Student: The target is a bacterial GIY-YIG domain-containing protein: MFCRDLFVKTYYVYILASKPNGTLYIGVTSDLIRRVYEHKTGAVPGFTKQYGVHRLVYYEMTSDVHTAIEREKQLKKWNRAWKIDLIERTNLDWRDLSDDLSGSPLSRG

The starting antibody Fv is: VH: QVQLQESGPGLVKPSQTLSLTCSFSGFSLTTSDQGVGWIRQPSGKGLEWLAHIEFDGDTDYNPSLKSRLTISKDTSKNQVSLKITSVTAADTAVYFCARLGPKRPTFDSWGQGTLVTVSS VL: DIQMTQSTSSLSASVGDRVTITCRASQSIVGNLNWYQQKPGKAVKLLIYWANKLQSGVPSRFSGSGSGTDYTLTISSLQQEDFATYFCQQYDSSARTFGQGTKLEIK

Structure prediction before any mutation:
């Protein structure tokens, strides 16, 4: 007989930048801390590794996977100026927000 | 100075196609990150977004009306057009066009609107 | 679609009053909210973008606040020219939706 907790799953739509006002990348994930770590270490092949796009400059959360997917799709269609405006609404200095997540990806044996 | 002006038929019979034109000045859809959208307001009611088209031709439509709407642009004339097919009395409204601004996805400049009445 | 509800359809106030107009989204819109002002015979005017940022040329007595699902427009000292209908509008989804409007009547 198992006793299991119900989990509330959180989805993140996020923006990485190479530098302030630099190259932008839009992504979606269920594990933001791990995904950002993978981008920073080059463990994810493709665009962000090729162009060094790994500073976390924006993210938002939802419990609805369909909302997250549609939001990622919307942001990918947005003009660059609109994405910059979104970033600067909450992060005027383009600070790397991964410092606030403070969850080191744990090296668990 | 940004200005937009709507023009339309004033009166349309049920089942026909409503055609609207937005003529604008003070900006262009040739080279910048902006668009033009259409919003309508039935008498005594709220605002309803219909569609928008961007400088690169990308479009979005109100999903509840999408099967009846077509938005297009003539960049050389600084005009954006909207067609609504199979109109009914529920399509009677004031129709506005507005700039979807270059800096952010907001309607930052609006026309004064044009009344369209659907009546037999 | 994300539904936007302005629970008050009409509001009366006097010149000089502090006025608050509310807007509620059916799900979190992460501050993707605009406020517009509509006066009879005039073009609709953008007042507030990103929930709390003042559009250029809008008097500083207007302000916006809120997060998640609950947002407000505040007029700190009502002026005679502020008689109008006020709409919130979300753009968190592609189906941009407006609240039904709050008509502000000056006593």
């Amino acid at each position: 007989m198992f006793c299991r907790d119900l989990f509330v799953k959180t989805y993140y739509v996020y923006i990485l930048a190479s530098k302030p006002n630099g190259t932008l990348y839009i992504g979606v994930t269920s594990d933001l801390i791990r995904r950002v770590y993978e981008h920073k270490t080059g463990a994810v092949p493709g665009f962000t590794k090729q162009y060094g796009v790994h500073r976390l400059v924006y993210y938002e959360m939802t419990s609805d996977v369909h909302t997250a997917i549609e939001r990622e799709k919307q942001l990918k269609k947005w003009n660059r100026a609109w994405k910059i405006d979104l970033i600067e609404r909450t992060n005027l200095d383009w600070r790397d927000l991964s410092d606030d997540l403070s969850g080191s990806p744990l090296s668990r044996g | 100075q940004v200005q937009l002006q709507e023009s339309g038929p004033g009166l349309v019979k049920p089942s026909q196609t409503l055609s609207l034109t937005c003529s604008f000045s003070g900006f262009s859809l040739t080279t910048s990150d902006q668009g033009v959208g259409w919003i309508r307001q039935p008498s005594g009611k709220g605002l309803e977004w219909l569609a928008h088209i961007e400088f690169d031709g990308d479009t979005d439509y109100n999903p509840s009306l999408k099967s009846r709407l077509t938005i297009s642009k003539d960049t050389s004339k600084n005009q954006v057009s909207l067609k609504i097919t199979s109109v009914t009395a529920a399509d009677t409204a004031v129709y506005f066009c507005a700039r979807l601004g270059p800096k952010r996805p907001t309607f930052d400049s609006w026309g004064q609107g044009t009344l369209v009445t659907v009546s037999s | 679609d994300i539904q936007m509800t302005q629970s008050t359809s009409s509001l009366s106030a006097s010149v000089g009053d502090r006025v608050t107009i509310t807007c509620r989204a059916s799900q979190s819109i992460v501050g993707n909210l605009n406020w517009y002002q509509q006066k009879p015979g005039k073009a609709v005017k953008l007042l507030i973008y990103w929930a709390n940022k003042l559009q250029s040329g809008v008097p500083s007595r207007f302000s916006g606040s809120g997060s998640g699902t609950d947002y407000t427009l505040t007029i700190s000292s009502l002026q005679q020219e502020d008689f109008a209908t006020y709409f919130c509008q979300q753009y968190d989804s592609s189906a941009r939706t407006f609240g039904q409007g709050t008509k502000l009547e000056i006593k």

All the structures and binding outcomes we discuss are computed predictions, with none measured in an experiment.

Numbering each chain sequentially, with H: for heavy, L: for light and no prefix for the target, what do H:D60E and L:A51L do together?

Tutor: The mutant is predicted to bind more weakly. H:Asp60 in CDR-H2 forms a salt bridge with Lys77, while L:Ala51 in CDR-L2 has no steady contact. The longer acid may fit poorly, or leucine may crowd its loop, but the mutant cannot be placed reliably and neither substitution can be singled out.

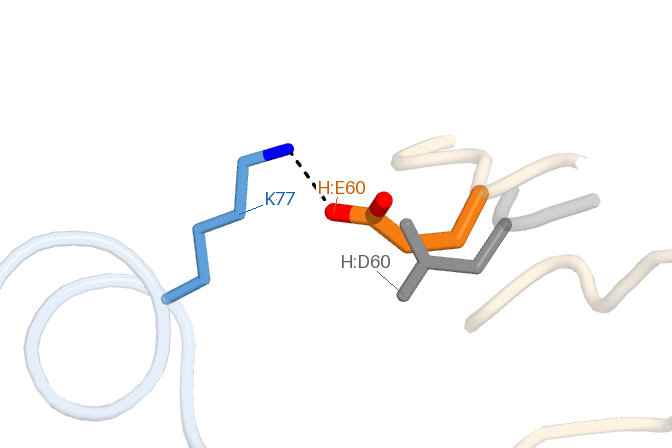
H:D60E beside Lys77, with the old side chain in gray, the new one in orange and the target residue in blue. These views use one predicted model apiece and draw its polar contacts as dashes; the discussion ignores those that don't recur across predictions.

Student: What about L:G31S with L:Y91S?

Tutor: That pair is predicted to be harmful. L:Gly31 in CDR-L1 only grazes Arg89, whereas L:Tyr91 in CDR-L3 rests against Trp78 and hydrogen-bonds to Gln74 through its backbone. The new contacts are uncertain, though serine offers little surface to cover a tryptophan.

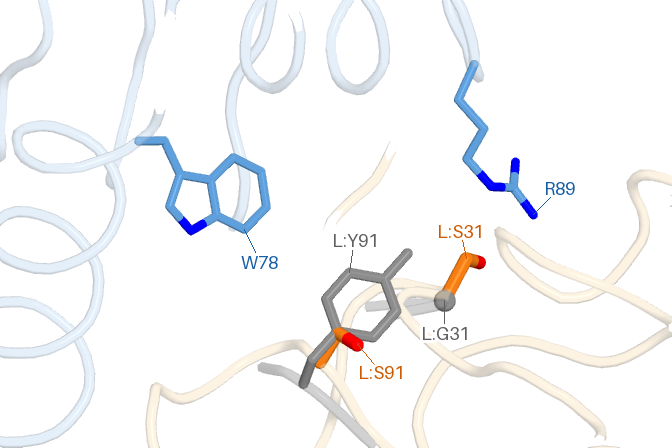
L:Y91S and L:G31S overlaid on the working design's pose, with Trp78 and Arg89.

Student: How does L:N32R fare?

Tutor: It is predicted to bind more weakly. L:Asn32 in CDR-L1 lightly touches Arg71 and Leu86. No dependable arrangement emerges for the mutant, but a long, positive side chain could crowd this spot and repel Arg71.

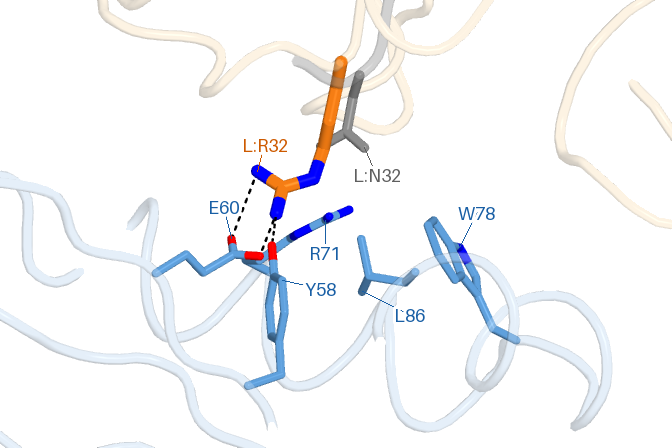
L:N32R among Tyr58, Glu60, Arg71, Trp78 and Leu86.

Student: And L:Y91N alone?

Tutor: The substitution is predicted to be harmful, and it leaves the binding mode unclear. It removes the ring that lies against Trp78, as serine does, which suggests that a small polar residue is a poor fit here.

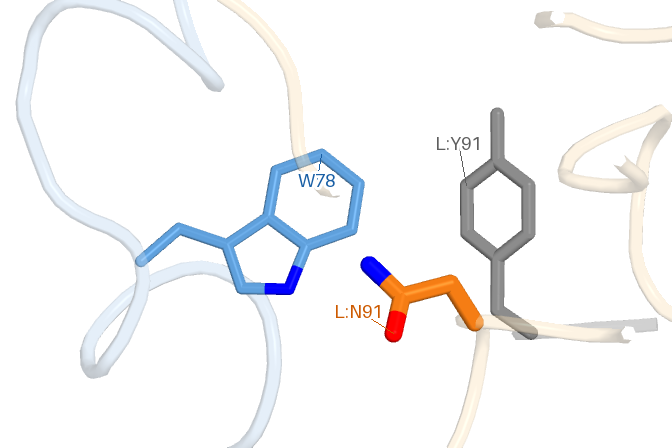
L:Y91N next to Trp78.

Student: What happens with L:V30N?

Tutor: It is predicted to be harmless, with no gain, so the start remains the working design. L:Val30 in CDR-L1 sits against Glu60 on a target strand. Asparagine keeps that contact, hydrogen-bonds to the Met61 backbone and uses its own backbone to bond with Arg89. The new bonds may only repay the cost of shedding water.

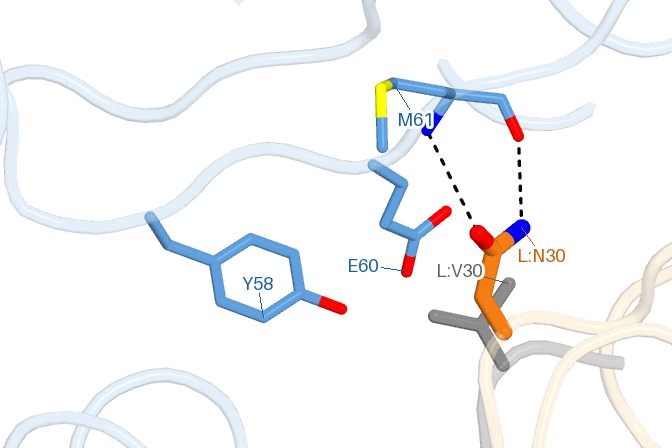
L:V30N with Tyr58, Glu60 and Met61.

Student: What does H:R104I do in CDR-H3?

Tutor: Weaker binding is predicted. H:Arg104 lies against Asp85 on a target helix and forms a salt bridge with it. Isoleucine cannot pair with that charge, a plausible cause, although the mutant's geometry is unresolved.

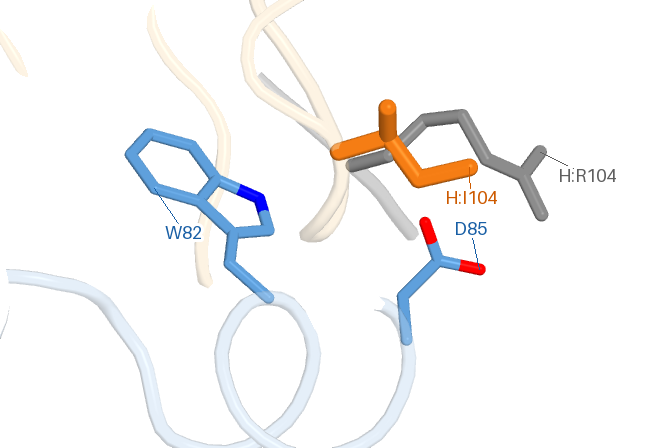
H:R104I overlaid on the working design's pose, with Trp82 and Asp85.

Student: And H:R104Y at the same position?

Tutor: This too is predicted to be harmful, again without a trustworthy pose. Tyrosine supplies bulk and a hydrogen-bonding group, so the missing ingredient may be a positive charge near Asp85.

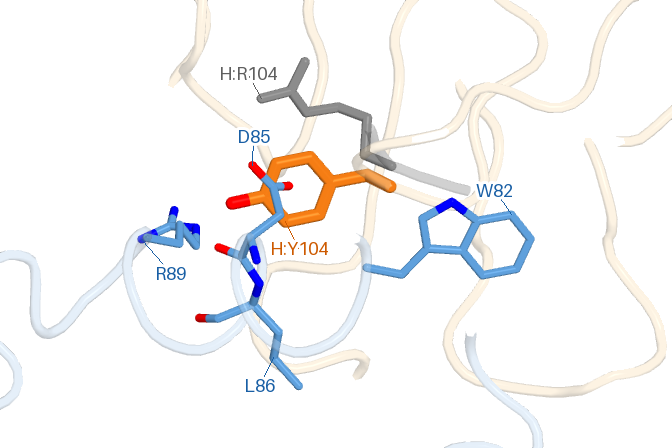
H:R104Y overlaid on the working design's pose, with Trp82, Asp85, Leu86 and Arg89.

Student: What is the effect of H:L100K?

Tutor: The mutant is predicted to bind more weakly. H:Leu100 in CDR-H3 makes a nonpolar contact with Trp82. Where lysine would settle is unclear, but burying its charge in leucine's place is probably costly.

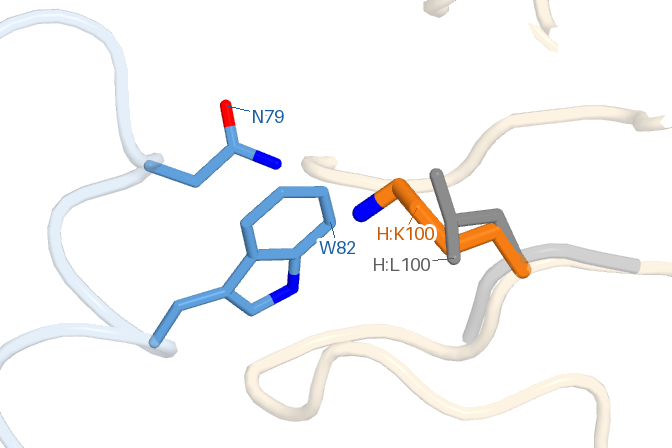
H:L100K overlaid on the working design's pose, with Asn79 and Trp82.

Student: How about H:P102I plus L:N52R?

Tutor: Together they are predicted to be harmful. The backbone of H:Pro102 hydrogen-bonds to Trp82, while L:Asn52 in CDR-L2 makes no lasting contact. Proline may hold CDR-H3 in shape for that bond, but with no reliable mutant complex, the arginine could also be responsible.

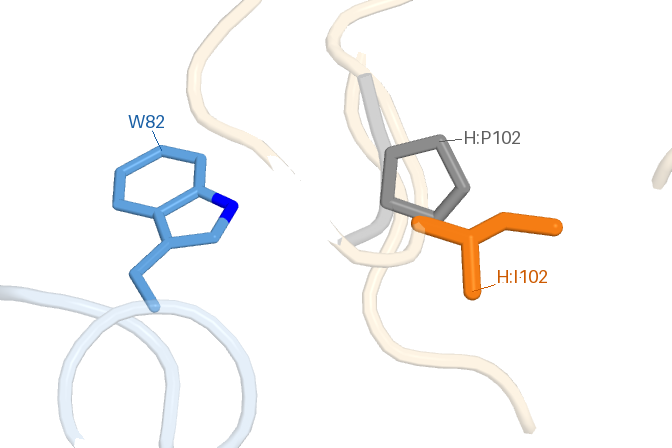
H:P102I beside Trp82.

Student: What comes of L:D92Y?

Tutor: It is predicted to bind far more tightly and becomes the working design. L:Asp92 in CDR-L3 forms a salt bridge with Arg71 but also sits near the negative Glu60. Tyrosine instead lies against the helix residues Thr67 and Arg71, and its backbone hydrogen-bonds to Arg71 and Gln74. Less repulsion and better packing probably outweigh the lost bridge. The gain comes even though H:Asp58 loses its salt bridge to Lys77 and L:Trp50 its packing against Asp85.

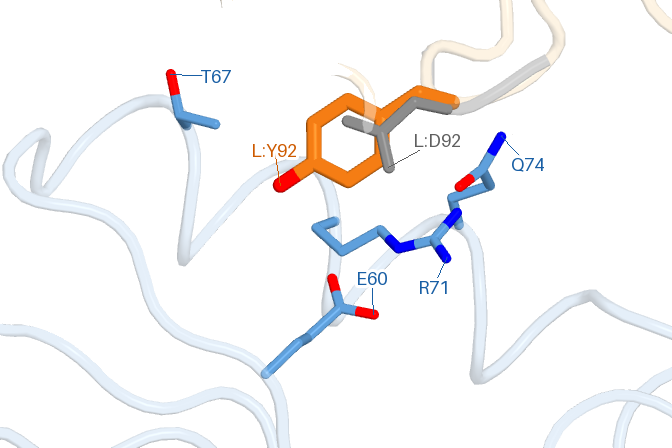
L:D92Y with Glu60, Thr67, Arg71 and Gln74.

Student: On that background, what do L:V30I and L:Y91I do?

Tutor: The pair is predicted to be helpful, and both are carried forward. L:Val30 now only brushes Tyr58 and Glu60, whereas isoleucine settles against Glu60 and makes a backbone hydrogen bond to Arg89. L:Ile91 keeps the backbone bond to Gln74 but gives up the packing with Trp78, so the ring is dispensable here. Given the serine and asparagine mutants, this position may need hydrophobic bulk. Neither isoleucine can be credited alone.

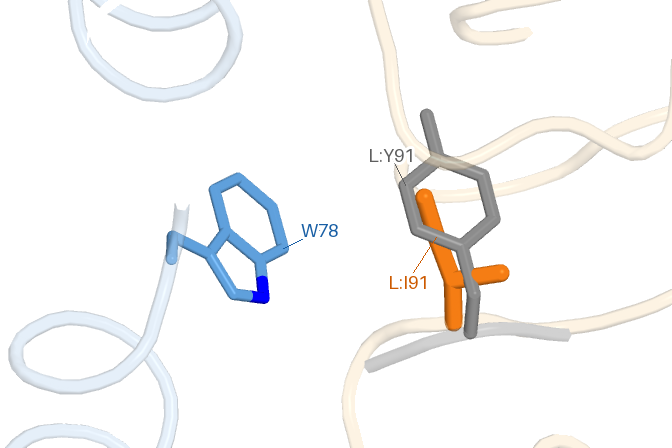
L:Y91I near Trp78.

Student: What about H:D58E with H:P105S?

Tutor: That mutant is predicted to bind far more weakly. H:Asp58 in CDR-H2 scarcely reaches Lys77, while H:Pro105 in CDR-H3 nestles against Trp78 and Trp82. Serine would sacrifice both nonpolar surface and loop rigidity. That is a likely explanation, but the new contacts cannot be trusted and the glutamate may contribute.

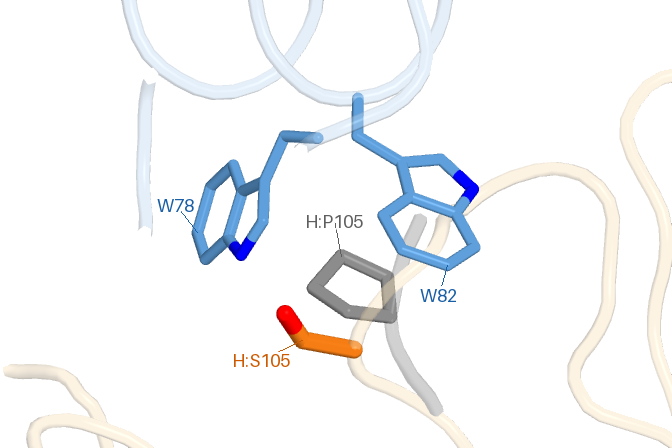
H:P105S overlaid on the working design's pose, with Trp78 and Trp82.

Student: How does L:I30E compare?

Tutor: It is predicted to be harmful, so isoleucine stays. Glutamate retains the Glu60 contact and the backbone bond to Arg89, and adds a hydrogen bond to the Met61 backbone. Asparagine makes those same contacts without penalty in the starting design, which points to repulsion from Glu60 as the likely cost.

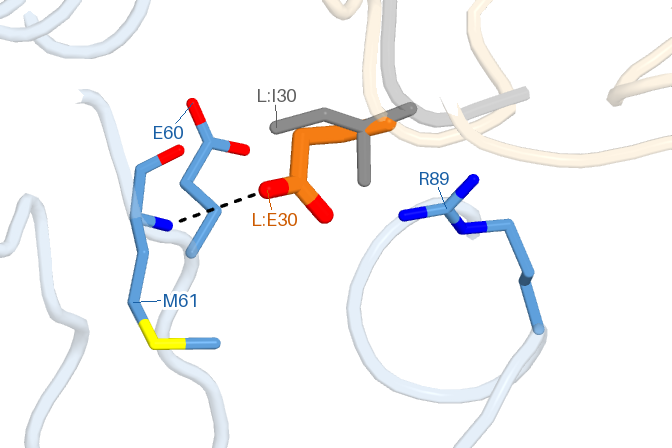
L:I30E with Glu60, Met61 and Arg89.

Student: And H:D58G together with L:R96F?

Tutor: This mutant is predicted to bind more tightly, and both substitutions join the working design. H:Gly58 drops the faint contact with Lys77. In CDR-L3, L:Arg96 has no steady target contact, and phenylalanine merely skims Gln74. These contacts do not explain the gain or show which substitution supplies it.

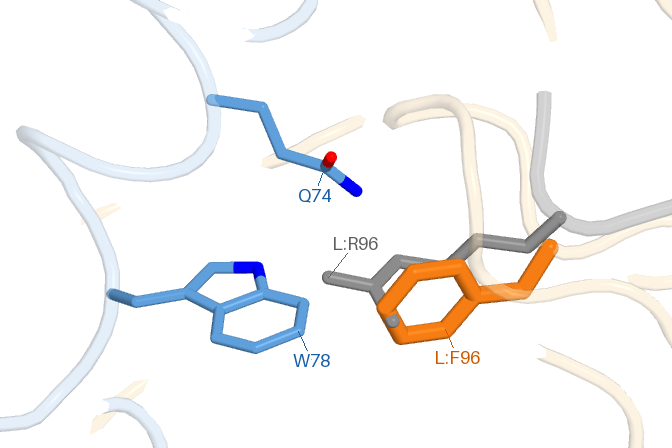
L:R96F near Gln74 and Trp78.

Student: What do H:E54N and H:R104K do?

Tutor: They are predicted to be harmless but bring no advantage, so neither is kept. H:Glu54 in CDR-H2 hydrogen-bonds to Asn79 and leans on Trp82, and asparagine retains only the bond. H:Lys104 lacks arginine's salt bridge and just grazes Trp82 and Asp85. Elsewhere, H:Asp33 gains a backbone bond to Asn79 and L:Lys53 meets Arg89, while H:Lys103 loses its packing with Asp85 and L:Gly31 its backbone bond to Arg89. Compared with isoleucine and tyrosine, lysine hints that a nearby positive charge suffices, though the background differs.

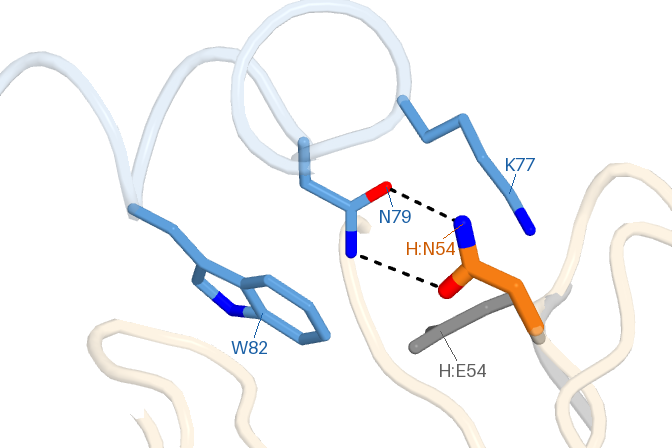
H:E54N with Lys77, Asn79 and Trp82.

Student: What is the outcome for H:Q34M?

Tutor: Predicted binding is about the same, and the working design stands. Glutamine and methionine both make only glancing contact with Asn79 from CDR-H1, which may be why the swap matters little, even with H:Asp33 gaining a backbone bond to Asn79.

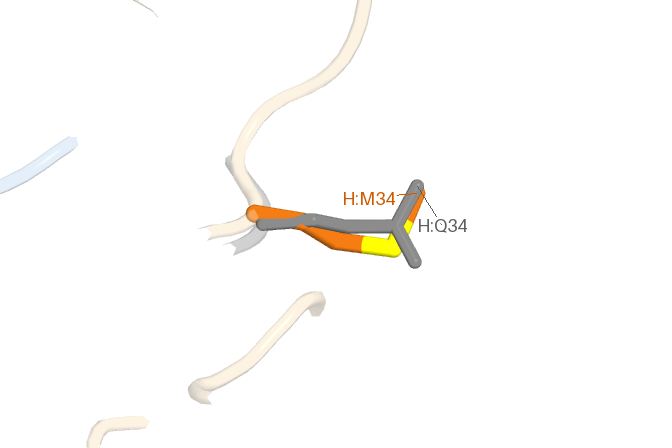
H:Q34M, with no target residue close enough to be drawn.

Student: How about L:W50M with L:S94H?

Tutor: The combination is predicted to be very harmful. L:Trp50 in CDR-L2 spreads across Trp78, Leu86 and Arg89 and hydrogen-bonds to Asp85, while L:Ser94 in CDR-L3 hardly meets Gln74. Methionine has neither the broad ring nor its NH donor, making it the likelier cause. However, the mutant has no convincing placement, and histidine may share the blame.

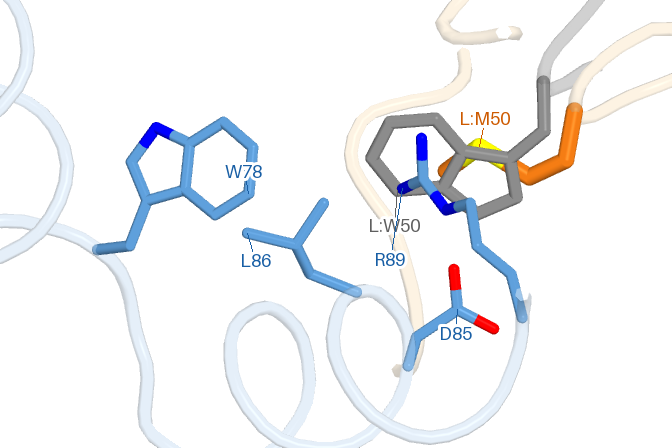
L:W50M among Trp78, Asp85, Leu86 and Arg89.

Student: And H:E54H?

Tutor: It is predicted to be neutral and is not adopted. Histidine keeps the Trp82 contact but loses the hydrogen bond to Asn79, the reverse of asparagine, so neither interaction seems essential by itself. Meanwhile, H:Asp33 trades its packing with Ala81 for a backbone bond to Asn79, and L:Tyr92 loses its backbone bond to Gln74.

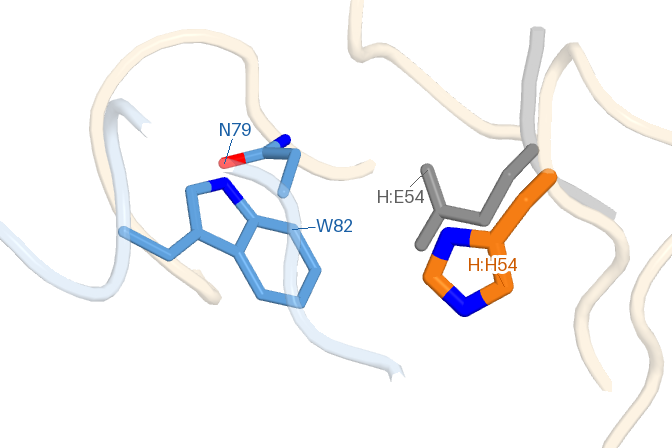
H:E54H beside Asn79 and Trp82.

Student: Which design ranks highest overall?

Tutor: The one carrying H:D58G, L:V30I, L:Y91I, L:D92Y and L:R96F. It is predicted to bind far more tightly than the start, with a confidently modelled interface. Its sequence is: VH: QVQLQESGPGLVKPSQTLSLTCSFSGFSLTTSDQGVGWIRQPSGKGLEWLAHIEFDGGTDYNPSLKSRLTISKDTSKNQVSLKITSVTAADTAVYFCARLGPKRPTFDSWGQGTLVTVSS VL: DIQMTQSTSSLSASVGDRVTITCRASQSIIGNLNWYQQKPGKAVKLLIYWANKLQSGVPSRFSGSGSGTDYTLTISSLQQEDFATYFCQQIYSSAFTFGQGTKLEIK

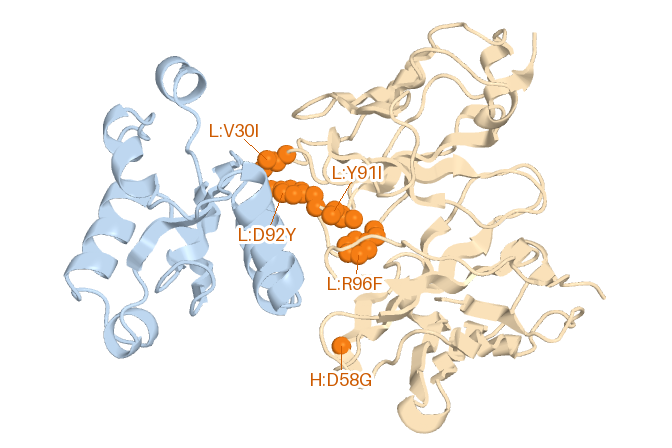
The whole final complex, with the target in pale blue, the binder in pale orange and the side chains that differ from the start as orange spheres.

Student: So what does this target want from a binder?

Tutor: The predictions favor nonpolar cover for Trp78, Trp82 and Leu86, supplied by H:Leu100, H:Pro105 and the broad ring of L:Trp50, with H:Pro102 bonding to Trp82 through its backbone. Along Thr67, Arg71 and Gln74, they favor an uncharged aromatic, L:Tyr92, the clearest single gain, next to a bulky hydrophobic residue such as L:Ile91. Charges are best matched, with H:Asp60 facing Lys77, a positive residue such as H:Arg104 near Asp85, and an uncharged one such as L:Ile30 against Glu60. H:Gln34 and H:Glu54 appear to leave room for variation.

The predictions argue against acids near Glu60, arginine in place of L:Asn32, lysine in place of H:Leu100 and small polar residues in place of L:Ile91. Replacing H:Pro105 or L:Trp50 looks especially risky, although that evidence comes from paired substitutions.